Side-chain replacements in a minibinder directed at a bacterial protein-tyrosine-phosphatase

The target was a bacterial protein-tyrosine-phosphatase with the sequence: MNYRVLLVCMGNICRSPTAEGVLRYFITINNLGDKVEVDSAGTHGYHVGEAPDSRTQRAASVRGYNLSQLRARKVARQDLDYFDLILAMDKSNLDNLQRMATPEQQKRLGLFMDYAKNFDDDEVPDPYYGLGHGFDLVLDMVEDASRGLIEEIKQKLGRS

The starting design, a minibinder of 90 residues, had the sequence: SRRREEEERRRAIEELRRLIREAERLLEEARRHGLFESESYASHLLRAIRKALELVEKGEATIEEAREGIERMRKHADYLRRLVEEEKRR

Folding the sequences together gives this model.
Amino acid sequence: MNYRVLLVCMGNICRSPTAEGVLRYFITINNLGDKVEVDSAGTHGYHVGEAPDSRTQRAASVRGYNLSQLRARKVARQDLDYFDLILAMDKSNLDNLQRMATPEQQKRLGLFMDYAKNFDDDEVPDPYYGLGHGFDLVLDMVEDASRGLIEEIKQKLGRS
Amino acid sequence: SRRREEEERRRAIEELRRLIREAERLLEEARRHGLFESESYASHLLRAIRKALELVEKGEATIEEAREGIERMRKHADYLRRLVEEEKRR
């Protein structure tokens, strides 16, 4: 059985590809690669087709995550049926998803930071306009939330 | 020089303020016409430009960082304008 997770931010070049790369790493080291699928997408299409932001890629690479093959895409309506869990990086991303979802589809939506254990923040801040700052904070938050999320996925799949 | 750096910082602040006014206008227009996609984008962009202005005013960004950031913001403001016009037609 495949459990499918979609990670969503606005442009799909900073926050959500970081979250995809980090969560994929945790999936791999927990031997869940045959059971869990992860992808990312954006609520808006400005960056469609672009690789992740070079600053994002650099910060991730320092920690051993290779994001270079990822390409930005916009959330499609079919994503709302395909993925079992769809997690927004911030409340604006969540609002966008909620407006395109049926009441049943909305049950799959949530905030990524709800899985964080060491941050009280409920949003991952967008580093794109931070003038070169914020990329390490994004990674810290994403790593923490991903650790929490992988434990929740294990419980859902009946593993411990 | 110190004089050149102060003038460039002043210009960056002026440009960021222009971008704030444009984003505010587009946000107001999106709200007036009930354009959710545009409103979402405009709100995000406006917050980002205001944060960039704060960083530049505090001297927490280099001139090159500010210039690169302003160029990104300008392109995204242009996109927002097109998004508003596109969404109005739907």
């Amino acid at each position: 059985m495949n459990y499918r997770v979609l990670l969503v931010c606005m442009g799909n070049i900073c926050r959500s590809p970081t979250a995809e790369g980090v969560l994929r790493y945790f999936i791999t080291i927990n031997n869940l690669g045959d059971k869990v699928e992860v992808d990312s997408a954006g609520t808006h299409g400005y960056h469609v087709g672009e690789a992740p932001d070079s600053r994002t890629q650099r910060a991730a690479s320092v920690r051993g995550y290779n994001l270079s093959q990822l390409r930005a895409r916009k959330v499609a309506r079919q994503d709302l049926d395909y993925f079992d869990l769809i997690l927004a990086m911030d409340k604006s991303n969540l609002d966008n998803l909620q407006r395109m979802a049926t009441p049943e589809q909305q049950k799959r939506l949530g905030l990524f930071m709800d899985y964080a254990k060491n941050f009280d923040d409920d949003e991952v801040p967008d580093p794109y306009y931070g003038l070169g700052h914020g990329f390490d904070l994004v990674l810290d938050m994403v790593e923490d939330a991903s650790r929490g999320l992988i434990e929740e996925i294990k419980q859902k799949l009946g593993r411990s | 020089s110190r004089r050149r750096e102060e003038e460039e910082r002043r210009r960056a602040i002026e440009e960021l303020r222009r971008l704030i006014r444009e984003a505010e206008r587009l946000l107001e227009e999106a709200r007036r016409h009930g354009l959710f996609e545009s409103e979402s984008y405009a709100s995000h962009l406006l917050r980002a430009i205001r944060k960039a202005l704060e960083l530049v005013e505090k001297g927490e960004a280099t001139i090159e960082e500010a210039r690169e950031g302003i160029e990104r913001m300008r392109k995204h403001a242009d996109y927002l304008r097109r998004l508003v016009e596109e969404e109005k037609r739907r």

All structures and outcomes described here were computational predictions, and none was measured in the laboratory.

The first candidate changed H to M at position 76, in helix 3 of the starting design, which served as the initial reference. H76 lay against target Y46, H47, Y128 and Y129 and was hydrogen-bonded to all but Y46. The replacement rendered the binder less potent in its predicted binding, and it was dropped. M76 touched only target Y128 and Y129 and formed no hydrogen bonds, suggesting that nonpolar contact alone could not substitute for a polar partner here.

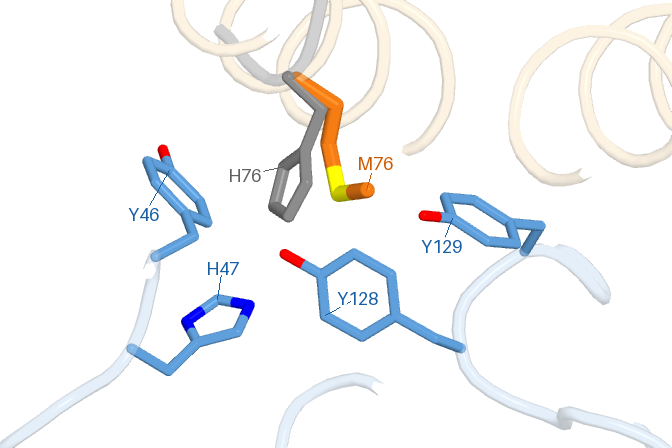
H to M at binder position 76, with the old side chain in gray, the new one in orange and target Y46, H47, Y128 and Y129 in blue. These views use one predicted model apiece and draw its polar contacts as dashes; the text follows the consensus of the predictions, so the two can differ.

The second candidate changed A to W at position 48, in helix 2, where the alanine rested on target Y129. Engineered into the reference, this replacement loosened predicted binding and was set aside. W48 reached target Y128 and Y129 and hydrogen-bonded to the Y129 backbone, but binder L45 and M73 lost their packing on Y129, and binder H76 its hydrogen bond to it. The large indole probably made its contacts at the expense of its neighbors.

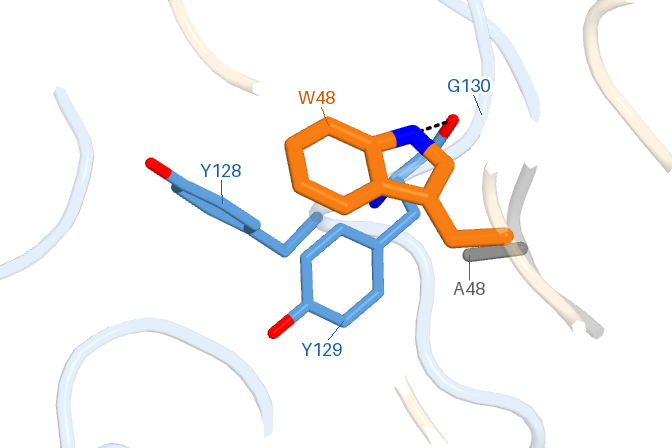
A to W at binder position 48, with target Y128, Y129 and G130.

The third candidate changed R to L at position 72, in helix 3. The arginine touched target Y128 and sat near the similarly charged target R55. The replacement yielded a tighter predicted binder, which became the reference. L72 lay against both Y128 and Y129 of the target. An aliphatic side chain may have fitted these rings better than the broad guanidinium group did; the positive charge near R55 also disappeared, although this comparison could not show whether that mattered.

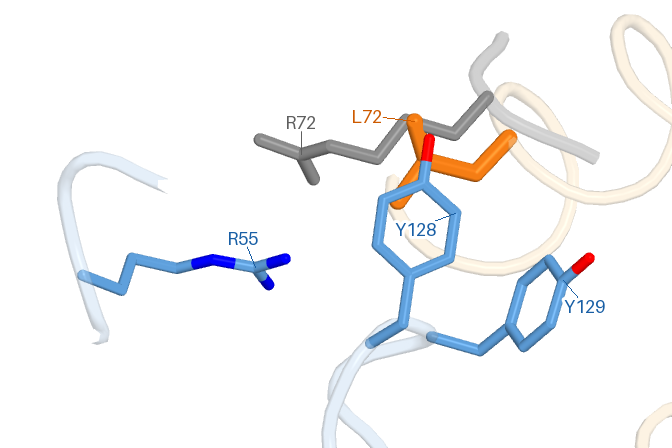
R to L at binder position 72, with target R55, Y128 and Y129.

The fourth candidate changed E to L at position 37, in helix 2. The glutamate formed a salt bridge with target K74, leaned on target H44 and hydrogen-bonded to that histidine through its own backbone. Following the replacement, computed binding was reduced, so E37 stayed. L37 kept only the backbone bond. The likely cost was the loss of a polar group able to engage the lysine's amine.

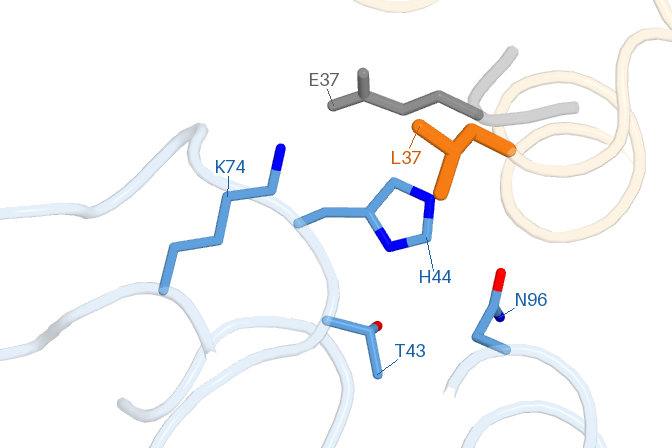
E to L at binder position 37, with target T43, H44, K74 and N96.

The fifth candidate changed H to Y at position 76. In the current reference, H76 contacted target Y46, Y128 and Y129, with hydrogen bonds to Y128 and Y129. The replacement was predicted to render the binder far less potent, and it was discarded. Y76 touched the same tyrosines plus target H47, and bonded to H47 and Y128. However, the hydrogen bond to target Y129 was gone, and binder L72 no longer packed there. The larger ring seemed to disturb the fit around Y129, which contacts elsewhere did not repay.

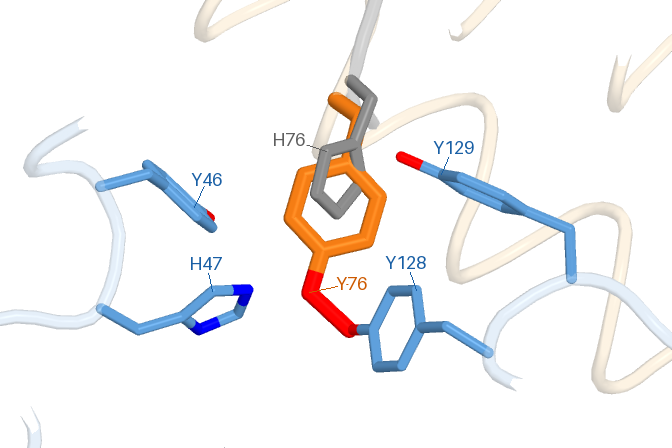
H to Y at binder position 76, with target Y46, H47, Y128 and Y129.

The sixth candidate changed Y to F at position 41, in helix 2, where the ring sat against target M10 and H44. Built into the reference, the replacement tightened modelled binding and was carried forward with L72. F41 had the same partners, while binder H76 lost its hydrogen bond to target Y128. These contacts did not explain the gain, though removing a hydroxyl with no bonding partner on the target may have made the ring easier to bury.

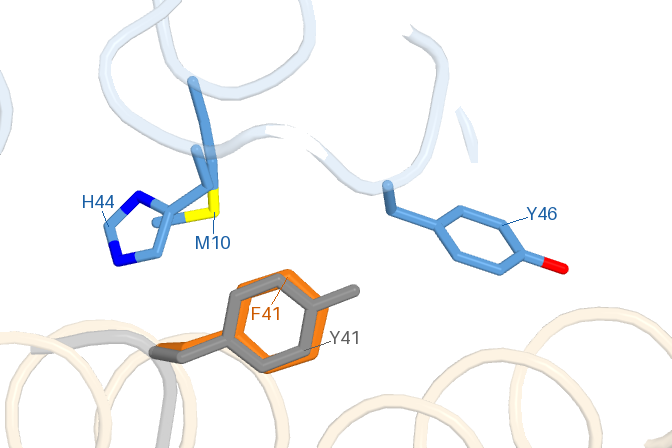
Y to F at binder position 41, with target M10, H44 and Y46.

The seventh candidate changed E to R at position 7, a helix 1 site with no persistent contact with the target. This yielded a binder predicted to be equivalent to the reference, which was retained. R7 likewise found no lasting partner, so the charge reversal was presumably too far from the interface to matter.

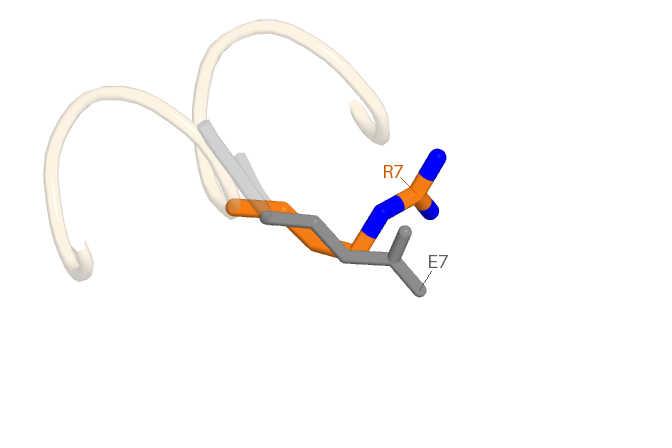
E to R at binder position 7, with no target residue near enough to be drawn.

The eighth candidate changed L to Y at position 72, where the leucine lay against target Y128 and Y129. After this replacement, predicted binding was greatly reduced, and L72 was kept. Y72 still touched both tyrosines and also reached target R55, so lost contacts did not account for the result. A rigid, bulky ring may have been poorly accommodated in a space that suited an aliphatic chain.

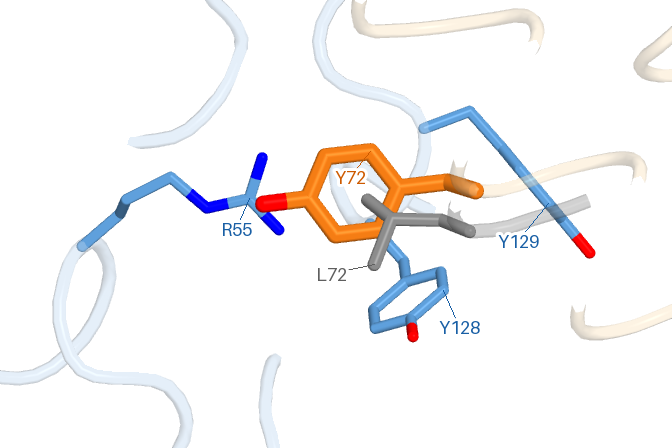
L to Y at binder position 72, with target R55, Y128 and Y129.

The ninth candidate changed H to S at position 76. At this stage the histidine contacted target Y46, Y128 and Y129 and hydrogen-bonded to target H47 and Y129. The replacement rendered the binder more potent in the prediction, and it joined L72 and F41 in the reference. S76 kept the contact and hydrogen bond with Y129, and the backbones of binder S76 and K75 both gained hydrogen bonds to target Y46. The small polar side chain probably let Y46 approach the helix while preserving the bond to Y129 that methionine and tyrosine had each lost.

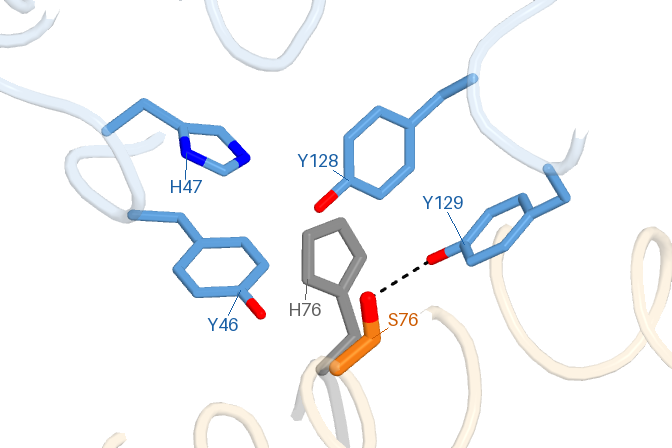
H to S at binder position 76, with target Y46, H47, Y128 and Y129.

The tenth candidate changed L to K at position 72, again exchanging the leucine that rested on target Y128 and Y129. Introduced into the reference, the replacement roughly preserved predicted binding and was not adopted. K72 contacted both tyrosines and target R55, despite sharing the latter's positive charge. Its flexible methylene chain plausibly stood in for leucine. Repulsion alone was therefore an unlikely explanation for the poorer showing of the original arginine, and shape appeared to matter more.

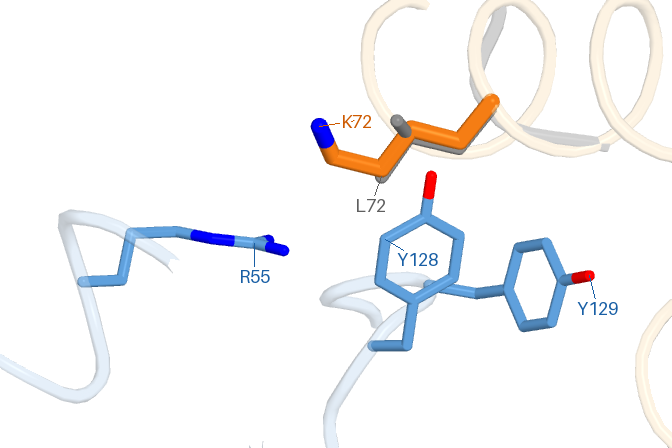
L to K at binder position 72, with target R55, Y128 and Y129.

The eleventh candidate changed F to Y at position 36, in helix 2, where the ring lay across target D95, N96 and R99. The resulting binder was computed to be about equal to the reference, and F36 remained. Y36 stayed against N96 and R99 and exchanged packing on D95 for a hydrogen bond. That bond may only have offset the cost of drawing the polar groups away from water.

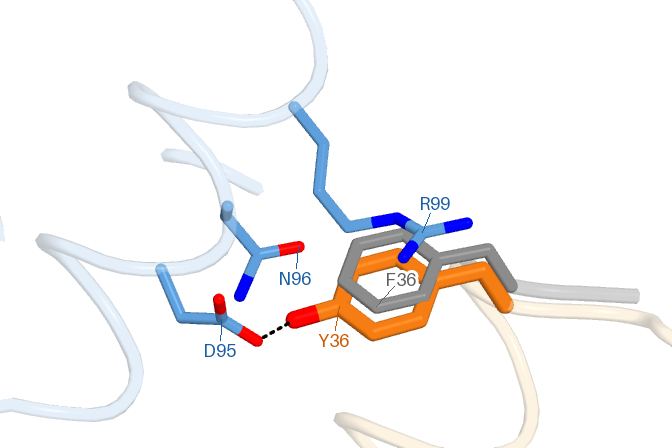
F to Y at binder position 36, with target D95, N96 and R99.

The twelfth candidate changed R to K at position 47, in helix 2, where the arginine only grazed target S92. Following the replacement, expected binding was essentially unaltered, and the reference stood. K47 had no consistent contact with the target, so a marginal interaction had apparently been given up at little cost.

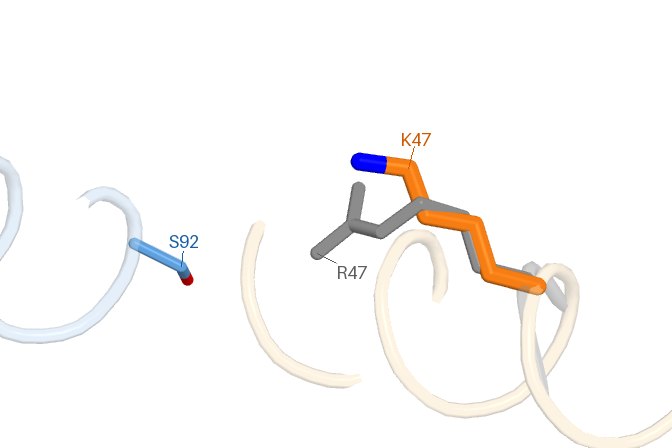
R to K at binder position 47, with target S92.

The thirteenth candidate changed E to Q at position 37, whose glutamate paired with target K74 and met target H44 through packing and a backbone hydrogen bond. The replacement left the binder neither more nor less potent in the prediction, and E37 was retained. Q37 no longer packed against H44 but kept the backbone bond, and it hydrogen-bonded to K74 and to the backbone of target T43. Taken with the leucine result, this suggested that the site needed a polar group but not necessarily a charge.

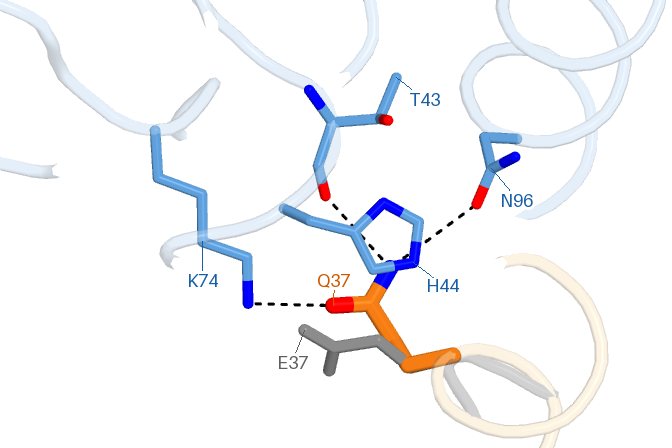
E to Q at binder position 37, with target T43, H44, K74 and N96.

The fourteenth candidate changed Y to L at position 79, in helix 3, where the tyrosine leaned on target Y46. Placed in the reference, the replacement loosened modelled binding and was rejected. L79 still touched Y46, but the backbone bonds from binder K75 and S76 to that residue vanished, as did the contact of binder F41 with target H44. The aromatic ring had probably helped to hold Y46 in position for those bonds.

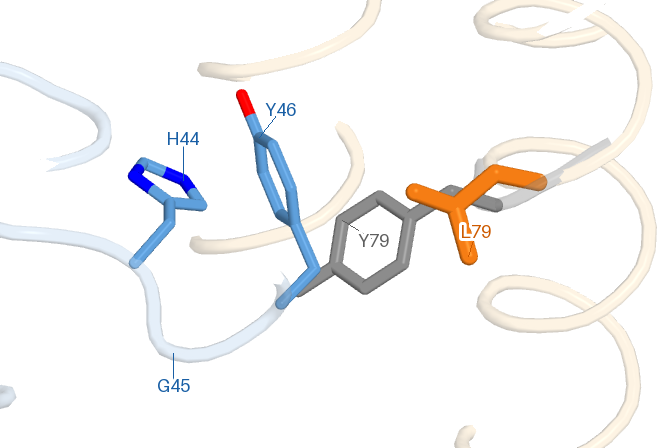
Y to L at binder position 79, with target H44, G45 and Y46.

The fifteenth candidate changed G to A at position 69, in helix 3, where the glycine made only glancing contact with target Y129 and L131. This gave a binder of much the same predicted strength, and the reference was unchanged. A69 settled against L131, but the added methyl group seemed to bury too little surface to make a difference.

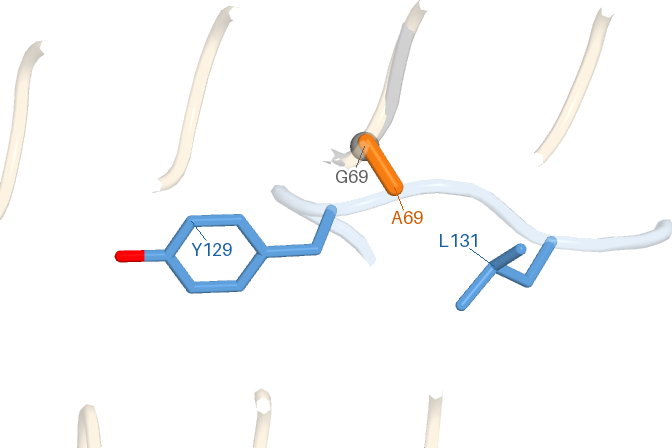
G to A at binder position 69, with target Y129 and L131.

The sixteenth candidate changed M to D at position 73, in helix 3, where the methionine packed against target Y129. Following the replacement, predicted binding was sharply reduced, and M73 was kept. D73 scarcely reached Y129, binder L72 lost its contact there, and the backbone bonds from binder K75 and S76 to target Y46 disappeared. New packing of binder H44 on Y129 and a hydrogen bond from binder Y79 to the backbone of target G45 did not compensate. A short, charged side chain was probably ill suited to the nonpolar surroundings of the Y129 ring.

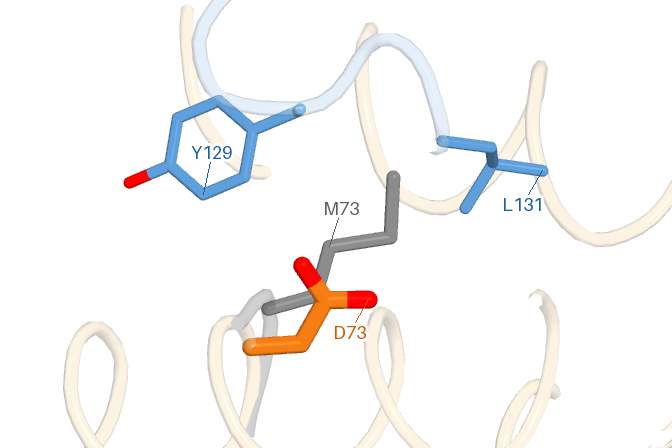
M to D at binder position 73, with target Y129 and L131.

The best design overall was the ninth candidate, which combined R to L at position 72, Y to F at position 41 and H to S at position 76. It was predicted to bind far better than the starting design, and its interface was modelled with confidence. Its sequence was: SRRREEEERRRAIEELRRLIREAERLLEEARRHGLFESESFASHLLRAIRKALELVEKGEATIEEAREGIELMRKSADYLRRLVEEEKRR

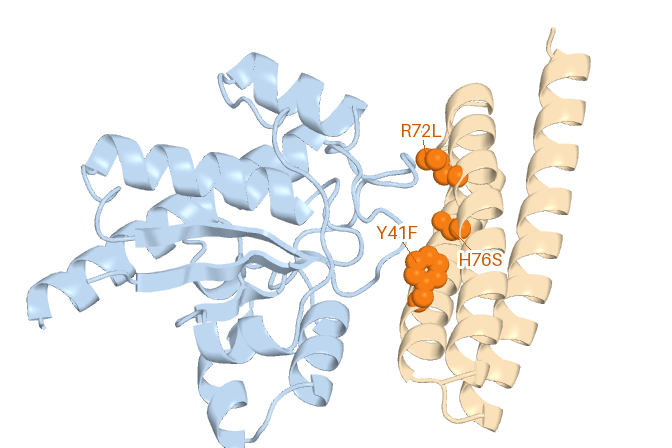
The final complex, with the target in pale blue, the binder in pale orange and the side chains that differ from the start as orange spheres.

Taken together, the predictions favored a binder that fitted closely around target Y129 and Y46. Binder L45, A48, L72 and M73 gave Y129 a nonpolar surround, with a small residue preferred at position 48, an aliphatic chain at 72 and a hydrophobic one at 73. Position 76 did best with a small side chain that hydrogen-bonded to Y129, while an aromatic residue at 79 and the backbone at 75 and 76 engaged Y46. On helix 2, the predictions favored phenylalanine at 41, against target M10, H44 and Y46, and a polar partner for target K74 at 37; either ring tested served at 36. Binder S40, H44 and L55 also contacted the target, at N96, at M10 and D126, and at L131 respectively, but were never varied. The choices to avoid were bulky aromatic rings at binder positions 48, 72 and 76, nonpolar side chains at 37 and 76, loss of the ring at 79 and a carboxylate at 73. Additional contacts brought no predicted benefit when they came at the expense of the fit around target Y129.